# Fitting a nanobody to a ribonuclease H-like domain

How do you grip a surface where charged and oily groups sit side by side? This site, on a ribonuclease H-like domain-containing protein from a Nitrospinota bacterium, mixes aspartates and lysines with aromatic and aliphatic side chains across helices, strands and loops. A binder must cover the oily parts without stranding the polar ones.

Every structure and effect described here is computed, not measured.

The target: MEIDFFKKPGENAAPKKRVVVFDIETRLGADEVGGWGNKHLMRVAVAVAHDSLDGSFKVFYEEQAKELIALLKCADLVVGYNIRNFDYAVLRPYTDEQLEKTLPTFDLCEEVEKILRFRLKLDSIAQSTLGVGKSADGLQSLKWVKEGKLDLVRDYCIQDVKVTLDVFNYALENKKLFYADKSGKKKEIPAAWDLAPRYRRG

The starting nanobody: QVQLQESGGGLVQPGGSLRLSCAASGDTSGILSAGWYRQSPGKQRELVATIFESGMTLHVYSVKGRFTISRENAKNAWYLQMNSLKPEDTGVYYCHALILNSPASWGQGTQVTVSS

Structure prediction before any mutation:
């Protein structure tokens, strides 16, 4: 199991794929940029990535957005929640590449939607699967940016990346996830994903 | 590198309290968050609570309202106050630190047993 905390990196070494899980918090919201069609105007406030190569979390502020993109381009798989539609659009001004077409993307939001035929918030899956709730949402993150509290924005972003990573690993280990329906009843998501055809071919 | 040492575990009756402590040593400047995980026999290790550099906290729902995580930055230490303990809280508790640009650090674990 990738979550075996007693195994150190490289202890039972075999070729491993480099998986990068990331999330971005923006400086501006949809209302401030003229709608959801203008995500490229929202700007990076903080981005966080977990890099499976060394098992570390990395933090990127706006002036380091190109370093984030360089990391994503090194990954065999890029994982996130709604990253194809949102985060890559936010990154558009920092690169001449169409990241949504060139990066080896595993978007948990899309994969869950393919199974259920409707969208879920990450928090809904995290609550039912991991027993973990987030203390804030994206609107509160924007308020913290405007208040100059980037340390809170960073810590919120770290939390989102950690939750995304744990949901992803839970699905790989257990071949299922859970959510609560409108009545509060726990429902199963059959998530027996095969990652082999998803990795970057080189 | 960061080394972590837990203390404060033990045997306690249901409804009782314990306070776990974790002391960090080494290069502690990159600690992004500090926290506690627990593992019951035959189960996967699970998150209990996390405290971030900003003071933001996270508790899993099963312990919310009963457990409180806190941090004493001057001592590079963090604590888990565990109240209203239940038999299902029994397990080995590990302190944990997420470290910027480095693998996470773990303590060796301390046993908590809630039994009459």

Residues are numbered sequentially along each chain, not by an antibody scheme. Each mutant is compared with the parent sequence, the best design up to that point.

## Met56→Leu

The binder's Met56, in CDR2, rests against target Trp144, Asp155 and Tyr156. Is leucine likely to harm binding here?

No, it likely helps, and this mutant becomes the parent sequence. Leu56 keeps those contacts and adds target Leu152. Its branched, less flexible side chain probably fits this largely hydrophobic patch more snugly.

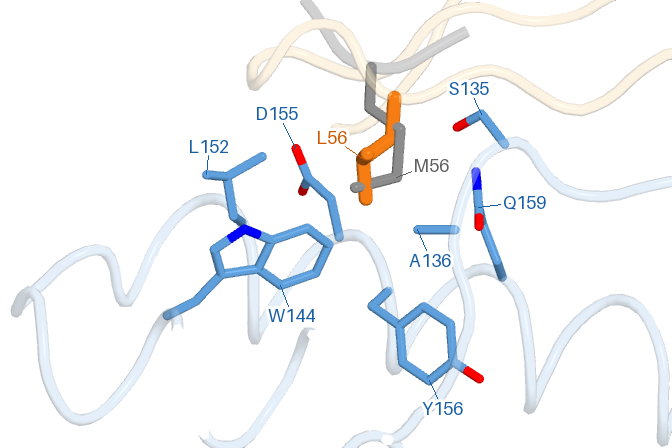
Met56→Leu near target Trp144, Leu152, Asp155 and Tyr156, with the old side chain gray, the new one orange and the target's residues blue. Throughout, dashed lines are the polar contacts of just the one model drawn; some don't hold up in repeat predictions, and the text doesn't count them.

## Asn101→Val

In CDR3, Asn101 makes a backbone-to-backbone hydrogen bond with Phe57, on a target strand. Does valine make this a better binder?

No, a far worse one is predicted. The hydrogen bond survives, so the contacts don't explain the drop. Perhaps β-branched valine resists a loop shape that asparagine adopts easily.

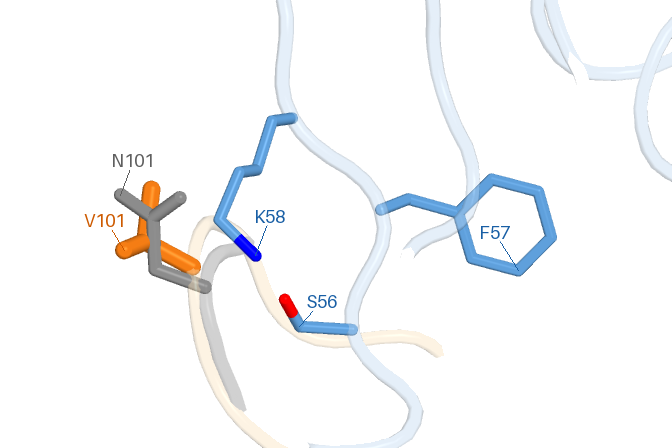
Asn101→Val beside target Ser56, Phe57 and Lys58.

## Ser54→Asp

Ser54, in CDR2, nestles against target Asp151, Leu152 and Asp155, hydrogen-bonding to Asp155 through both backbone and side chain. Is the aspartate variant predicted to bind more strongly?

No, it appears to bind far more weakly. The nanobody takes a different pose, with Asp54 forming a salt bridge to target Arg43 and lying near the like-charged Glu62. The two target aspartates at the original site probably repel it.

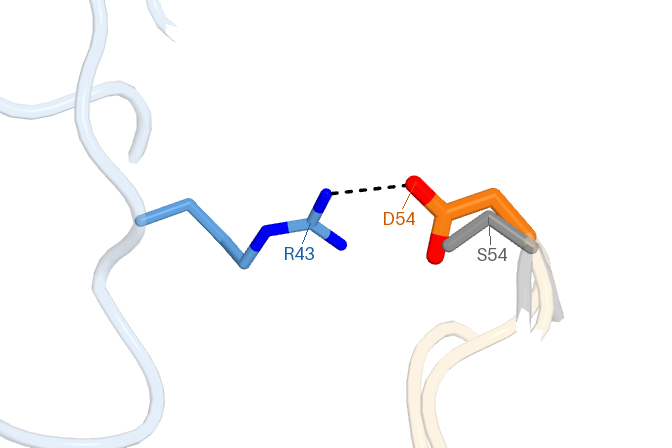
Ser54→Asp with target Arg43, the old binder laid onto the new pose.

## Asn101→His

Asn101 meets target Phe57 through its backbone. Is histidine likely to harm binding?

Yes, the predicted harm is large. His101 keeps the hydrogen bond and even adds contact with target Lys58. Nothing in those contacts accounts for the loss, though the ring may sit awkwardly in this loop.

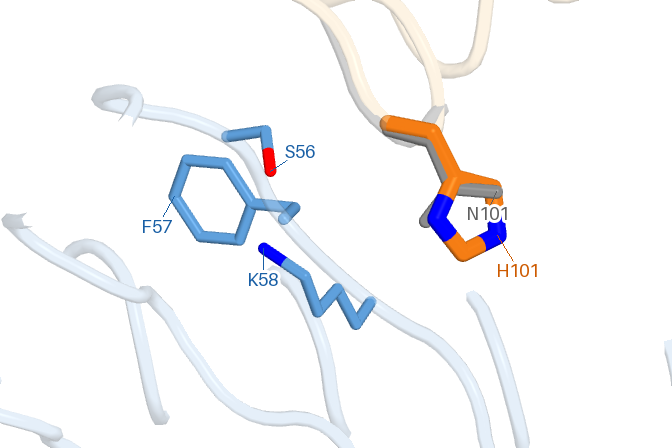
Asn101→His beside target Ser56, Phe57 and Lys58.

## Leu32→Phe

Leu32, in CDR1, leans on Ile158 in a target helix. Does phenylalanine make a better binder?

No, the prediction is for a worse one. Phe32 reaches target Phe57 as well as Ile158, but the binder's Leu100 loses touch with target Val59. The larger ring may nudge CDR3 out of place.

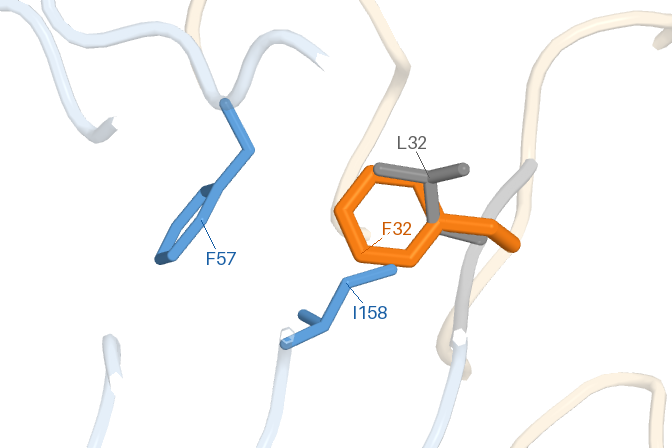
Leu32→Phe with target Phe57 and Ile158.

## Ser54→Asn

Ser54 is hydrogen-bonded to target Asp155 and flanked by Asp151 and Leu152. Is the asparagine variant predicted to bind more strongly?

No, it appears much weaker, and no reliable binding pose emerges. Since asparagine is neutral, charge is unlikely to be the whole story at this position. Serine's small size and hydroxyl probably matter too.

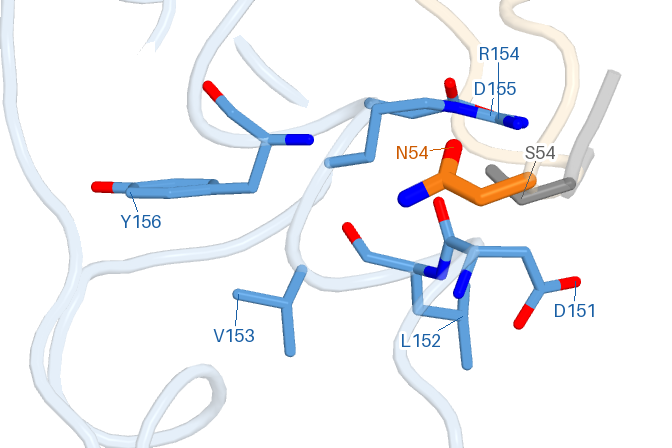
Ser54→Asn near target Asp151, Leu152 and Asp155, the variant laid onto the earlier design's pose.

## Asn101→Ser

Asn101's link to the target is its backbone bond with Phe57. Is serine likely to be harmful?

Yes, likely harmful, though less so than valine or histidine. Again the bond persists. A small polar residue may come closer to asparagine's role in shaping the loop, but the contacts cannot confirm that.

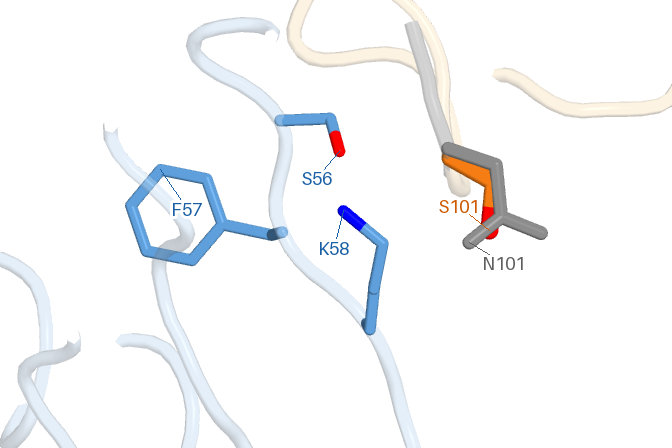
Asn101→Ser beside target Ser56, Phe57 and Lys58.

## Glu53→Tyr

Glu53, in CDR2, forms a salt bridge with target Arg154 and a backbone hydrogen bond to Asp155. Does tyrosine improve the binder?

No, it is predicted to make it worse. Tyr53 only grazes target Asp151, Arg154 and Asp155. Both polar links are gone, and the ring seemingly finds little to replace them.

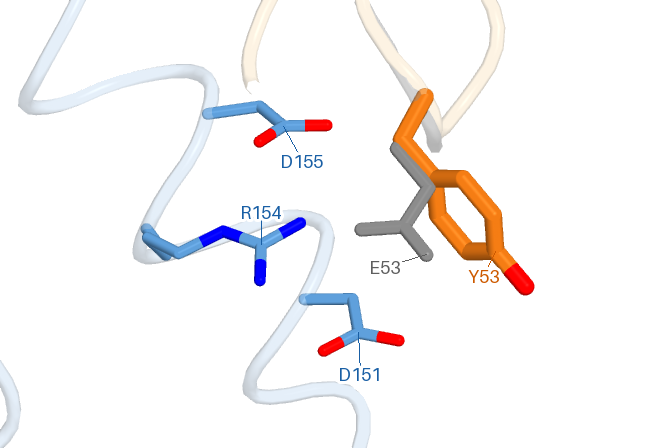
Glu53→Tyr with target Asp151, Arg154 and Asp155.

## Phe52→Tyr

Phe52, also in CDR2, lies across target Asp155, Ile158 and Gln159. Is the tyrosine variant predicted to bind more strongly?

Yes, it appears to, and it becomes the parent sequence. Tyr52 touches the same residues, while minor contacts shift elsewhere. No new hydrogen bond from it appears, but a polar tip may suit this partly polar helix face.

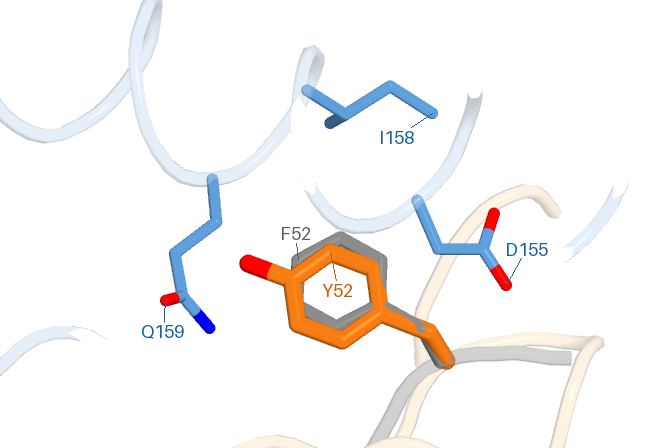
Phe52→Tyr against target Asp155, Ile158 and Gln159.

## Leu100→Asp

In the current parent sequence, CDR3's Leu100 sits against target Lys58 and Val59. Is aspartate likely to harm binding?

Yes, it likely does. Asp100 merely brushes target Phe57, Lys58 and Val59, forming no salt bridge with the lysine. The short, charged side chain probably gives up useful hydrophobic packing.

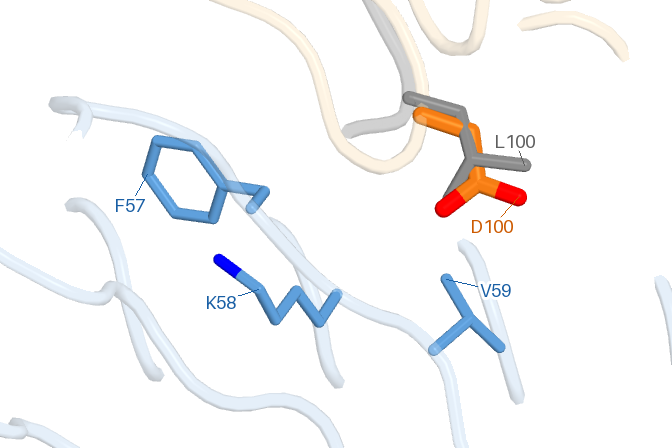
Leu100→Asp beside target Phe57, Lys58 and Val59.

## Leu100→Tyr

Leu100 covers target Lys58 and Val59. Does tyrosine make a better binder?

No, a much worse one is predicted. Tyr100 keeps Val59 but loses Lys58. Taken with the aspartate result, this suggests the strand prefers leucine's aliphatic shape, which bulk alone cannot replace.

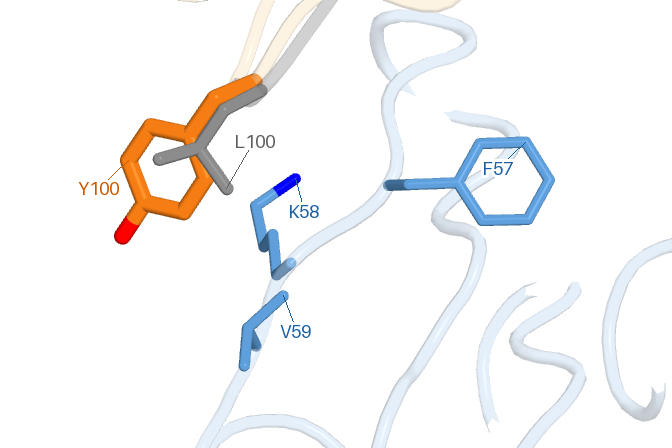
Leu100→Tyr beside target Phe57, Lys58 and Val59.

## Leu32→Val

Leu32's partner is target Ile158. Is the valine variant predicted to bind more strongly?

No, it appears to bind more weakly. Val32 still reaches Ile158, though perhaps less closely. With both a larger and a smaller side chain faring worse, leucine seems well sized for this space.

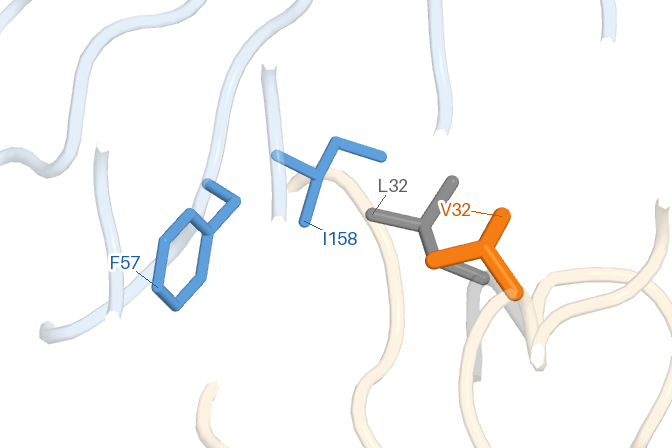
Leu32→Val with target Phe57 and Ile158.

## Leu98→Glu

Leu98, in CDR3, rests on target Phe57. Is glutamate likely to harm binding?

No, it is likely beneficial, and this mutant is the new parent sequence. Glu98 still lies against Phe57, presumably through its methylene groups, and makes no salt bridge.

Over in CDR2, Glu53 regains its backbone hydrogen bond to target Asp155, and Leu56 regains target Trp144 and Leu152, while a few other contacts lapse. The benefit may therefore come indirectly, from how the nanobody settles.

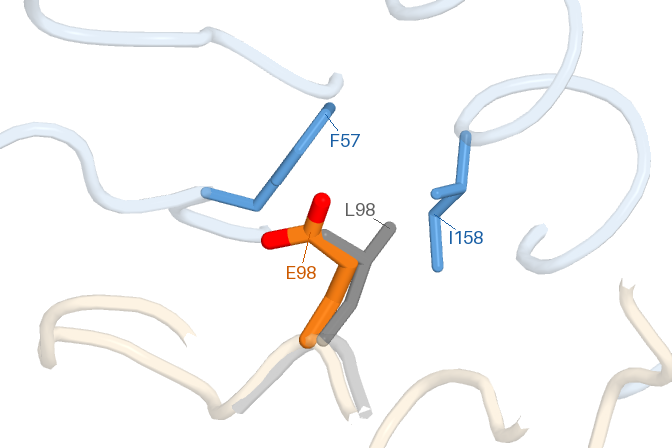
Leu98→Glu with target Phe57 and Ile158.

## Tyr52→Gln

Tyr52 spans target Asp155, Ile158 and Gln159. Does glutamine make a better binder?

No, it is predicted to be about the same, so tyrosine stays. Gln52 keeps Asp155 and Gln159 but lets go of Ile158. A ring seems optional here, and the polar end shared by glutamine and tyrosine may count for more.

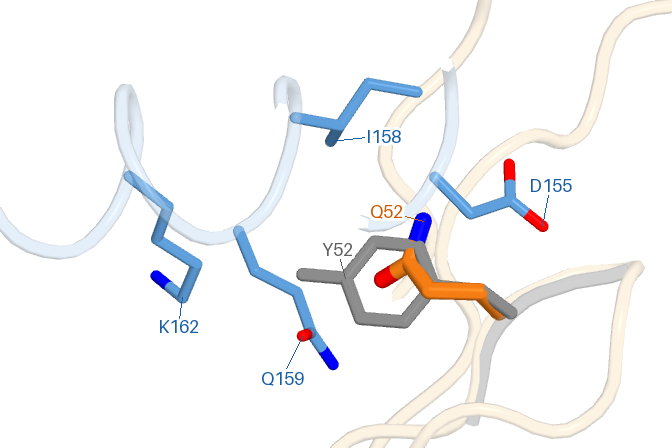
Tyr52→Gln near target Asp155, Ile158, Gln159 and Lys162.

## Leu56→Ser

Leu56 fills the patch formed by target Trp144, Leu152, Asp155 and Tyr156. Is the serine variant predicted to bind more strongly?

No, it appears weaker. Ser56 scarcely reaches Leu152, and the binder's neighboring Thr57 loses its hydrogen bonds to target Ser135 and Gln159. Leucine probably both covers the patch and holds the adjacent backbone in position.

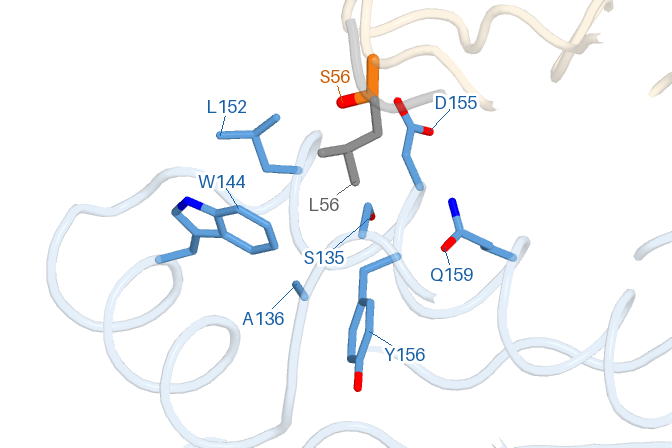
Leu56→Ser near target Ser135, Trp144, Leu152, Tyr156 and Gln159.

## Ala104→Pro

Ala104, in CDR3, only skims target Gly55. Is proline likely to harm binding?

No, it is likely neutral, and alanine is kept. Pro104 makes the same faint contact, suggesting that this position lies too far toward the rim to matter much.

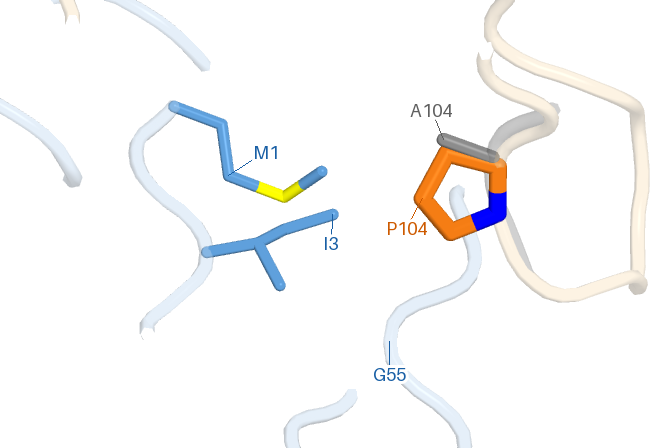
Ala104→Pro near target Met1, Ile3 and Gly55.

## Ser102→Val

Ser102, in CDR3, lightly brushes target Gly55 and Ser56. Does valine make a better binder?

No real difference is predicted, so serine remains. Val102 stays just as loosely engaged, probably because it finds little hydrophobic surface within reach.

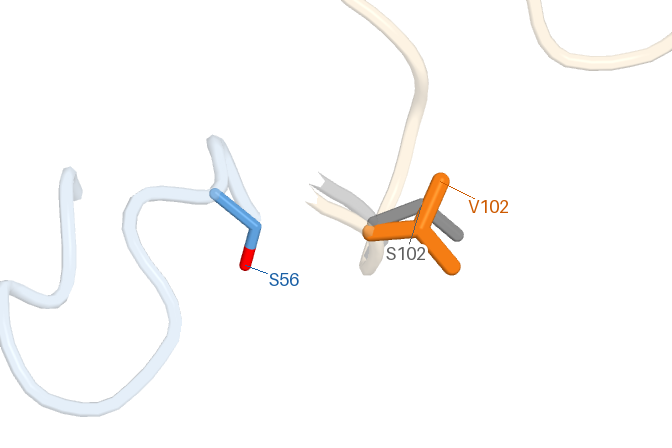
Ser102→Val beside target Ser56.

## What this target wants

The best design carries Met56→Leu + Phe52→Tyr + Leu98→Glu. It is predicted to bind far better than the starting nanobody, with a confidently modelled interface.

Its sequence: QVQLQESGGGLVQPGGSLRLSCAASGDTSGILSAGWYRQSPGKQRELVATIYESGLTLHVYSVKGRFTISRENAKNAWYLQMNSLKPEDTGVYYCHAEILNSPASWGQGTQVTVSS

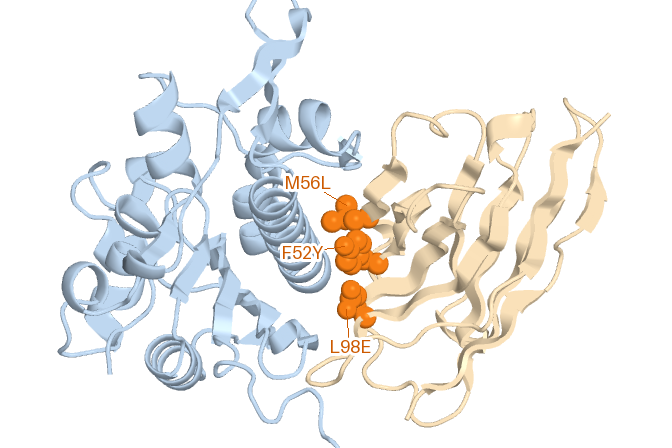
The whole final complex, with the target pale blue, the binder pale orange and the side chains that differ from the start as orange spheres.

The predictions favor a CDR2 closely matched to the target's helical face. That means a polar-tipped residue at binder position 52, glutamate at 53 for target Arg154, a small serine at 54 for target Asp155, and leucine at 56 against target Trp144, Leu152 and Tyr156.

Elsewhere on the binder, they favor leucine at 32 for target Ile158. Along the target's Phe57–Val59 strand, they prefer glutamate over leucine at 98, leucine at 100 and asparagine at 101. Positions 102 and 104 seem tolerant.

The binder's Thr57, His59 and Tyr61 also hydrogen-bond to the backbone of target Gly131–Ser135, while its Tyr37 and Leu58 meet target Lys162. These positions were not varied, so their preferences are unknown.

The changes to avoid, by these predictions, are enlarging or charging Ser54, replacing Asn101, giving up Glu53's salt bridge, shrinking Leu56, and moving away from leucine at 32 or 100.